# Side-chain swaps in a nanobody directed at a PIN family toxin

The site considered here posed a problem of mixed chemistry. It was largely helical, with nonpolar side chains interspersed among amides and charged groups. Covering such a surface releases water from the nonpolar parts, but any polar group buried along with them needs a new partner. The target was a putative PIN family toxin component of a toxin-antitoxin system from Cytophagaceae, and the binder was a 115-residue nanobody. All structures and effects below came from a structural model and remain unverified predictions.

Target sequence: MATSLRSSTKVLFDTNVLLSAFIFKKTPAEVYQYCAERYTLYTSEWLLNELAEILKREKFKLPLSLQVAILQQVRIDAQLVNPTNNLPTDSRDPDDNNVLQVALFVKADFIITGDRDLLDLKQVIDTVMISPATFYERYIG

Starting nanobody: EVQLVESGGGLVQTGDSLRLSCAASGSDVSGYAMAWFRQAPGKQRELVARVTSSGNADYADFAKVRFTISRDTAKQTVYLQMSSLRPEDTAVYYCAVRLSMELYWGQGTQVTVSS

Residues are numbered sequentially along each chain, without an antibody numbering scheme. In the starting model, the binder's Ala35, Phe37 and Arg50 gathered around target Ile76. From the binder's CDR3, Arg98 paired with target Asp77, and Met101 lay against target Phe22, Tyr32 and Gln33. Binder Leu103 and Trp105 both met target Gln72. Each variant was built from, and compared with, the current lead, initially this starting design.

## Tryptophan in place of Leu103

Once tryptophan stood in place of the binder's Leu103, the predicted interaction with the target was severely undermined. The leucine, in CDR3, had rested against Gln72 and Gln73 on a target helix, whereas the variant could not be placed reliably on the target. A rigid indole is much larger than a leucine side chain and may not have fitted against the helix. The swap was discarded.

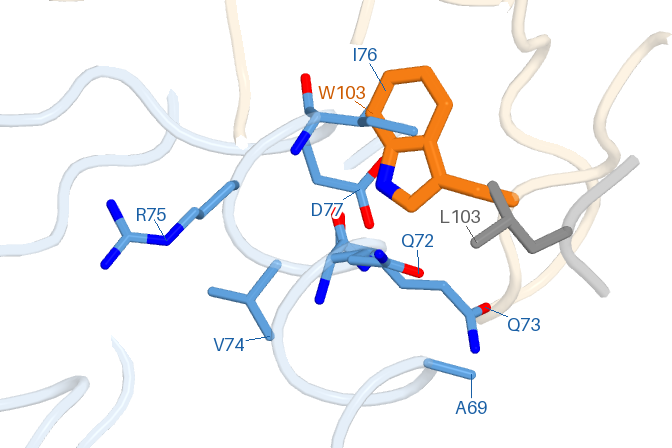
Tryptophan in place of Leu103, overlaid on the earlier pose near target Gln72, Gln73 and Ile76, with the old side chain gray, the new one orange and target residues blue. The close-ups each come from a single predicted structure, whose polar contacts are dashed; only those that persist from model to model count as bonds in the text.

## Tyrosine in place of Arg98

The complex formed with tyrosine in place of the binder's Arg98 was likely far looser than that of the current lead. The arginine had lain along target Gln73 and formed a salt bridge with Asp77. No dependable binding geometry emerged for the variant. Tyrosine can donate a hydrogen bond but has no positive charge to offer a carboxylate, which probably contributed to the loss. Arginine was retained.

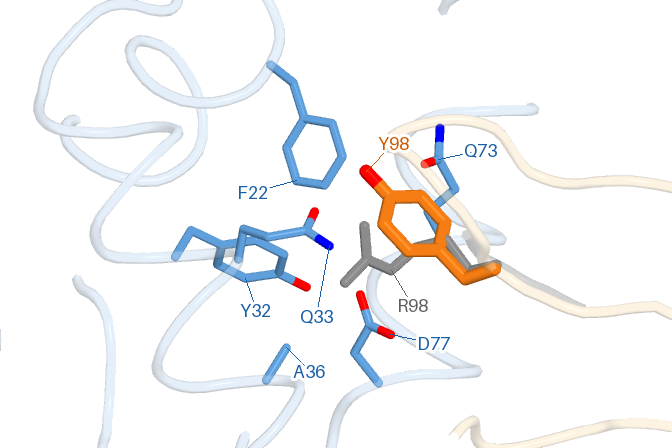
Tyrosine in place of Arg98, overlaid on the earlier pose near target Phe22, Gln73 and Asp77.

## Tyrosine in place of Ser100

Incorporating tyrosine in place of the binder's Ser100 was predicted to reduce affinity sharply. This CDR3 serine had only grazed target Gln33, yet the variant's position on the target became uncertain. So faint a contact did not explain the result, although a bulky ring might have crowded the interface or distorted the loop. The current lead was unchanged.

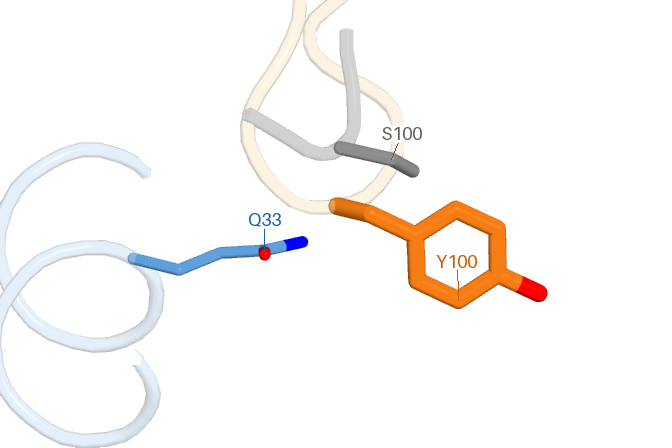
Tyrosine in place of Ser100, shown with target Gln33.

## Asparagine in place of Ser100

Asparagine in place of the binder's Ser100 made predicted binding stronger. Like serine, it made only marginal contact with target Gln33, so no new interaction at this position accounted for the gain. A compact polar side chain may have supported the shape of CDR3 without demanding the space that tyrosine did. This variant became the current lead.

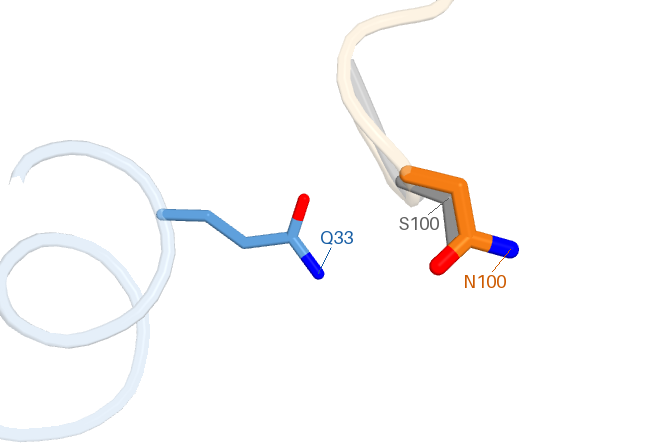
Asparagine in place of Ser100, shown with target Gln33.

## Phenylalanine in place of Met101

The swap to phenylalanine in place of the binder's Met101 helped binding in the model. In the current lead, the methionine touched target Ala21, Phe22 and Tyr32. Phenylalanine kept those neighbors and also reached Ala29 and Gln33. Its broad, flat ring probably covered this patch of aromatic and methyl groups more fully than a slender thioether chain, with less flexibility to surrender on binding. The swap was carried forward alongside Asn100.

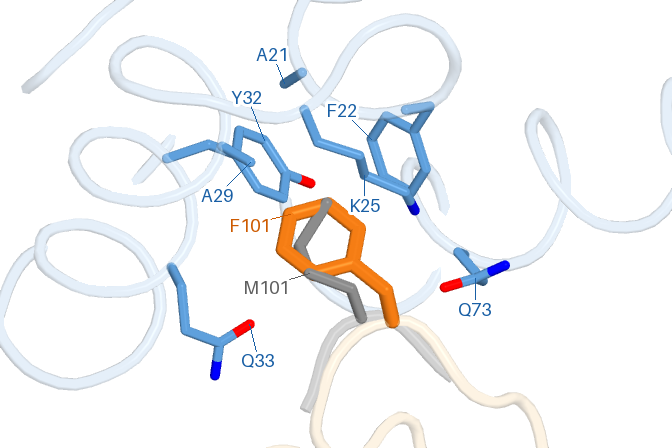
Phenylalanine in place of Met101, among target Ala21, Phe22, Ala29, Tyr32 and Gln33.

## Threonine in place of Gly31 and glycine in place of Ala57

Once the binder carried threonine in place of Gly31 and glycine in place of Ala57, the predicted interaction was strengthened. Position 31, in CDR1, merely brushed target Glu37 both before and after, and position 57, in CDR2, had no persistent target contact in either form.

The differences appeared elsewhere. Binder Arg98 gained contact with target Phe22 and binder Phe101 with target Lys25, while binder Asp58 lost a hydrogen bond to the backbone of target Leu80. Adding or removing glycine alters backbone freedom, so the loops may have settled differently, but the gain could not be assigned to either swap alone. Both entered the current lead.

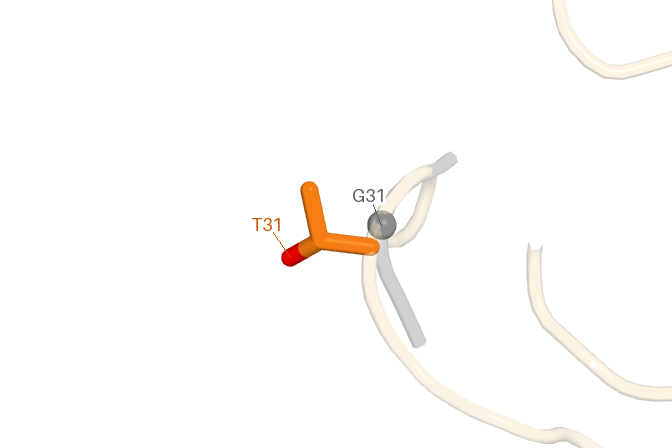
Threonine in place of Gly31, with no target residue near enough to be drawn.

## Glycine in place of Leu103

With glycine in place of the binder's Leu103, the complex was likely much looser than with the current lead. The leucine by then contacted target Ala69 as well as Gln72 and Gln73, and without it the model found no convincing arrangement of the pair. Glycine presumably left that stretch of helix uncovered and made CDR3 more mobile. Together with the tryptophan result, this suggested a space that needed filling but had limited room. Leucine stayed.

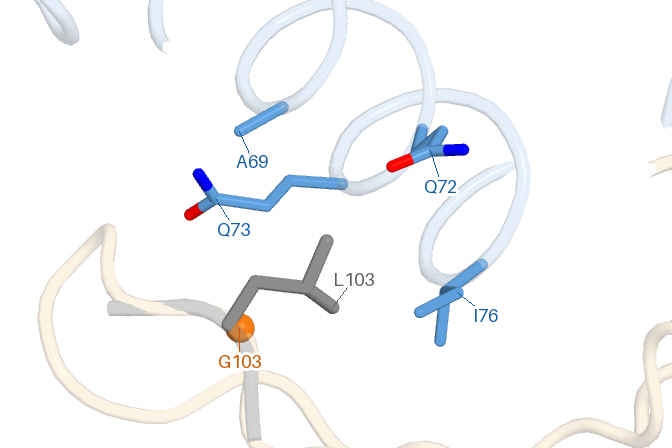
Glycine in place of Leu103, overlaid on the earlier pose near target Ala69, Gln72 and Gln73.

## Aspartate in place of Arg50

Introducing aspartate in place of the binder's Arg50 was expected to lower affinity greatly. This CDR2 arginine had hydrogen-bonded to the backbone of target Ile76 and Asp77 while lying against Ile76 and Ala78. The variant had no well-defined bound position. Backbone carbonyls at the end of a helix, as here, are natural partners for a guanidinium group. A short carboxylate could not donate to them and may have been repelled by target Asp77. The swap was not kept.

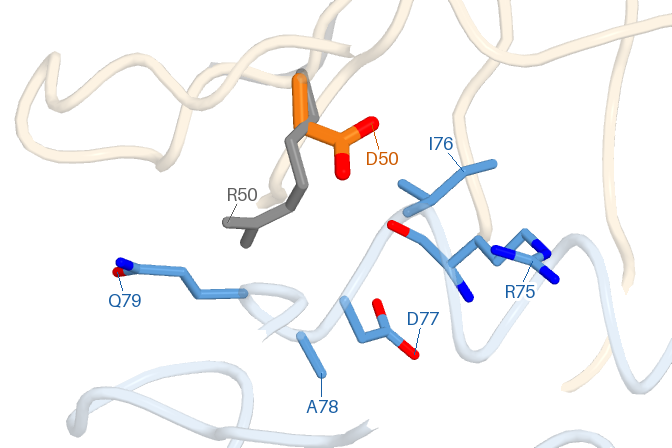
Aspartate in place of Arg50, overlaid on the earlier pose near target Ile76, Asp77 and Ala78.

## Glutamate in place of Arg98

Glutamate in place of the binder's Arg98 made modelled binding far weaker. In the current lead, the arginine combined its salt bridge to target Asp77 with a hydrogen bond to Gln33 and contacts with Phe22 and Gln73. The variant did not dock credibly. Reversing the charge would have set like charges face to face, and the earlier result with neutral tyrosine suggested that losing the cation was costly even without repulsion. Arginine remained.

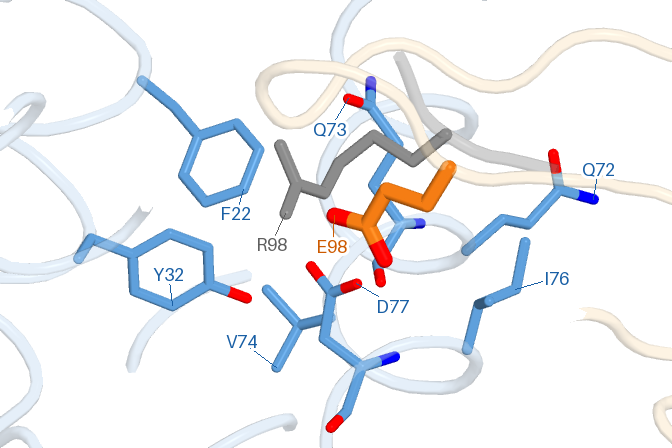
Glutamate in place of Arg98, overlaid on the earlier pose near target Phe22, Gln73 and Asp77.

## Serine in place of Ala33 and arginine in place of Leu103

The combination of serine in place of the binder's Ala33 and arginine in place of its Leu103 badly hurt predicted binding. The CDR1 alanine had touched target Ile76, and the leucine had covered target Ala69, Gln72 and Gln73. The variant's placement was unresolved. Both swaps put polar groups where hydrocarbon had met the target, possibly incurring a cost for shedding water, but their effects could not be separated. Neither was adopted.

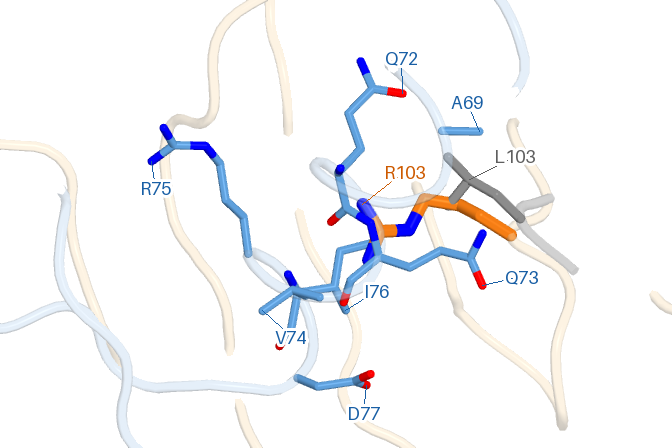
Arginine in place of Leu103, overlaid on the earlier pose near target Ala69, Gln72, Gln73 and Ile76.

## Tyrosine in place of Thr31 and phenylalanine in place of Leu103

Once the binder had tyrosine in place of Thr31 and phenylalanine in place of Leu103, the computed interaction was heavily undermined. The threonine had only skimmed target Glu37, whereas the leucine sat against the helix at target Ala69, Gln72 and Gln73. No trustworthy complex was obtained. As with tryptophan, an aromatic ring may have been the wrong shape for position 103, although the tyrosine could also have been responsible. The current lead stood.

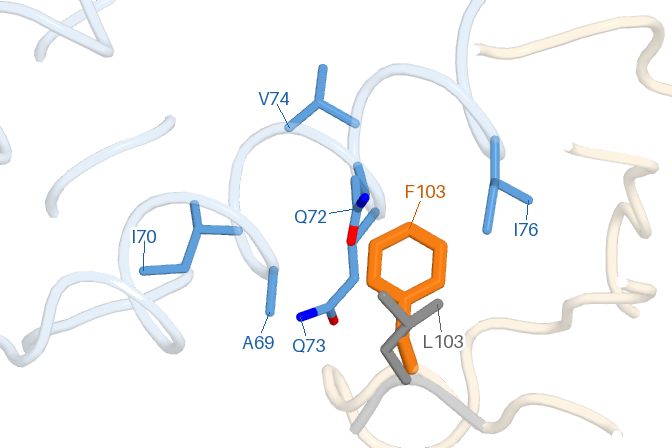
Phenylalanine in place of Leu103, overlaid on the earlier pose near target Ala69, Gln72 and Gln73.

## Valine in place of Phe101

The complex of the target with a binder bearing valine in place of Phe101 was likely far looser than that of the current lead. The ring had spanned target Ala21, Phe22, Lys25, Ala29, Tyr32 and Gln33, and with valine the binding mode became uncertain. Valine is nonpolar but short, so it probably could not reach a patch accessible to both methionine and phenylalanine. Phenylalanine was retained.

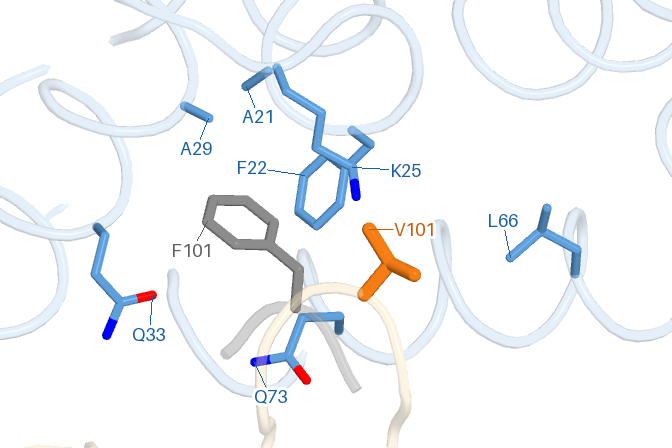
Valine in place of Phe101, shown with target Ala21, Phe22, Lys25, Ala29 and Gln33.

## Phenylalanine in place of Arg50

Incorporating phenylalanine in place of the binder's Arg50 was predicted to reduce affinity markedly. A phenyl ring could in principle have replaced the arginine's contacts with target Ile76 and Ala78, but not its hydrogen bonds to the backbone of Ile76 and Asp77. The model could not seat this variant with any assurance. Since aspartate had also fared poorly, the position appeared to need a long hydrogen-bond donor, and arginine was kept.

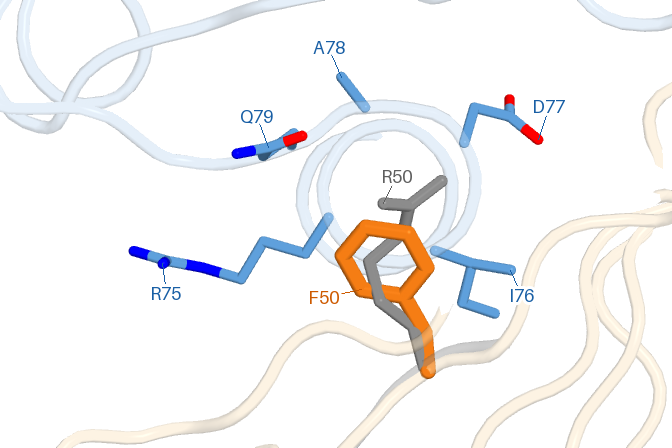
Phenylalanine in place of Arg50, overlaid on the earlier pose near target Ile76, Asp77 and Ala78.

## Proline in place of Leu103

Proline in place of the binder's Leu103 made predicted binding much weaker. No reliable interface replaced the one in which leucine met target Ala69, Gln72 and Gln73. Proline's ring folds back onto its own backbone, shortening its reach, removing an amide hydrogen and constraining the loop. The result again suggested that nonpolar character was insufficient here without leucine's shape. The swap was dropped.

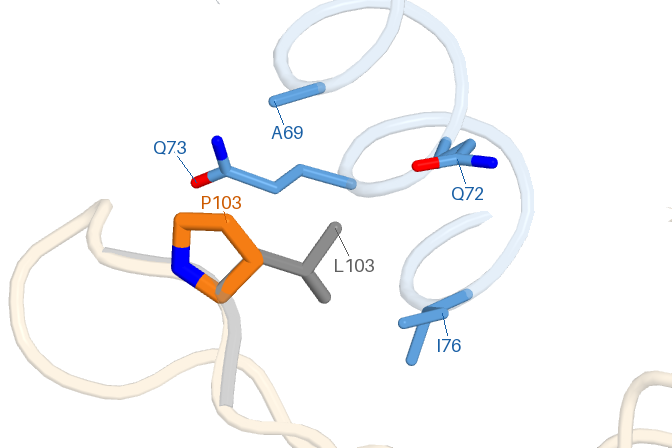
Proline in place of Leu103, overlaid on the earlier pose near target Ala69, Gln72 and Gln73.

## Threonine in place of Tyr32 and tyrosine in place of Phe101

The double swap of threonine in place of the binder's Tyr32 and tyrosine in place of its Phe101 greatly hurt binding in the model. In CDR1, threonine lost the light contacts that Tyr32 had made with target Gln33 and Glu37. At position 101, tyrosine held on to target Gln33 alone, giving up Ala21, Phe22, Lys25, Ala29 and the target's own Tyr32. Binder Asp58 regained its hydrogen bond to the backbone of target Leu80, evidently without compensating.

The added hydroxyl may have been difficult to bury in the largely nonpolar patch, although the CDR1 swap could have shared the blame. Both were rejected.

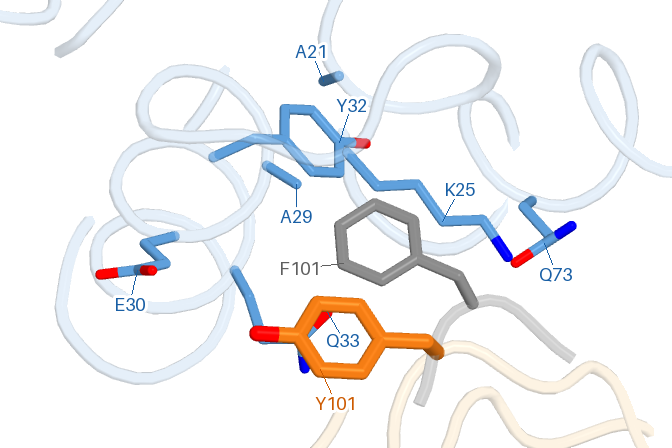
Tyrosine in place of Phe101, shown with target Ala21, Lys25, Ala29, Tyr32 and Gln33.

## Asparagine in place of Arg98 and aspartate in place of Phe101

Once the binder bore asparagine in place of Arg98 and aspartate in place of Phe101, the predicted interaction was severely undermined. The original residues had supplied the salt bridge to target Asp77 and covered the patch around target Phe22, and the variant had no dependable pose. Asparagine lacked arginine's charge and reach, while aspartate offered a carboxylate to a mostly nonpolar surface. Either might have sufficed to cause the loss, and neither was carried forward.

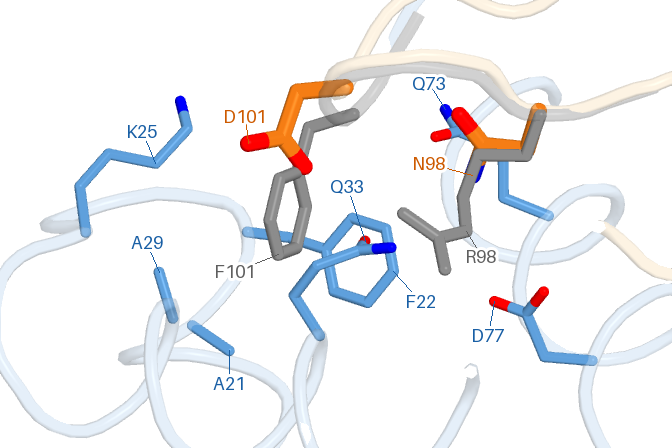
Asparagine in place of Arg98 and aspartate in place of Phe101, overlaid on the earlier pose near target Phe22, Gln33, Gln73 and Asp77.

## The resulting design and the preferences of the site

The best design overall carried threonine in place of Gly31, glycine in place of Ala57, asparagine in place of Ser100 and phenylalanine in place of Met101. It was predicted to bind far better than the starting nanobody, and its interface was modelled with confidence.

Final nanobody: EVQLVESGGGLVQTGDSLRLSCAASGSDVSTYAMAWFRQAPGKQRELVARVTSSGNGDYADFAKVRFTISRDTAKQTVYLQMSSLRPEDTAVYYCAVRLNFELYWGQGTQVTVSS

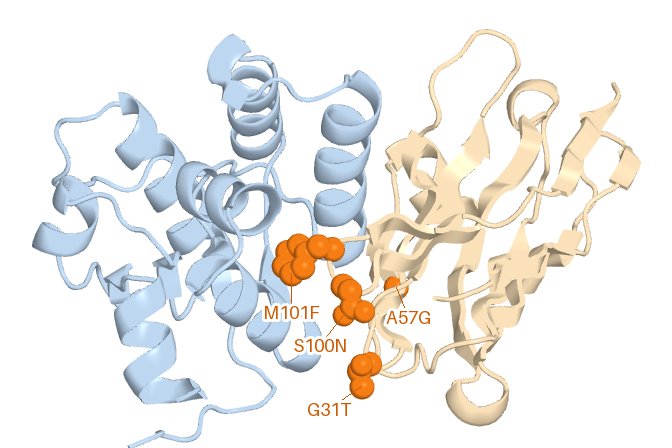
The whole final complex, with the target pale blue, the binder pale orange and the side chains that differ from the start shown as orange spheres.

The predictions favored an interface carried by binder positions 50, 98, 101 and 103. Arginine suited position 50, where it hydrogen-bonded to the target backbone at Ile76 and Asp77, and position 98, where it paired with target Asp77 and bonded to Gln33. Position 101 favored a large nonpolar side chain, with phenylalanine the best of those tried, over the patch around target Phe22 and Tyr32. Position 103 favored leucine against target Ala69, Gln72 and Gln73.

Around these, binder Ala33, Ala35 and Phe37 covered target Ile76, Trp105 met target Gln72, and Asp58 met target Gln79, though none was tested alone. Position 100 favored a compact polar residue, and Thr31 and Gly57 were supported only as a pair.

The predictions argued against acidic or aromatic replacements for either arginine, a bulky ring at position 100, a short side chain at 101, and tryptophan, glycine or proline at 103. Polar residues at 101 and arginine or phenylalanine at 103 also appeared best avoided, although that evidence came only from paired swaps.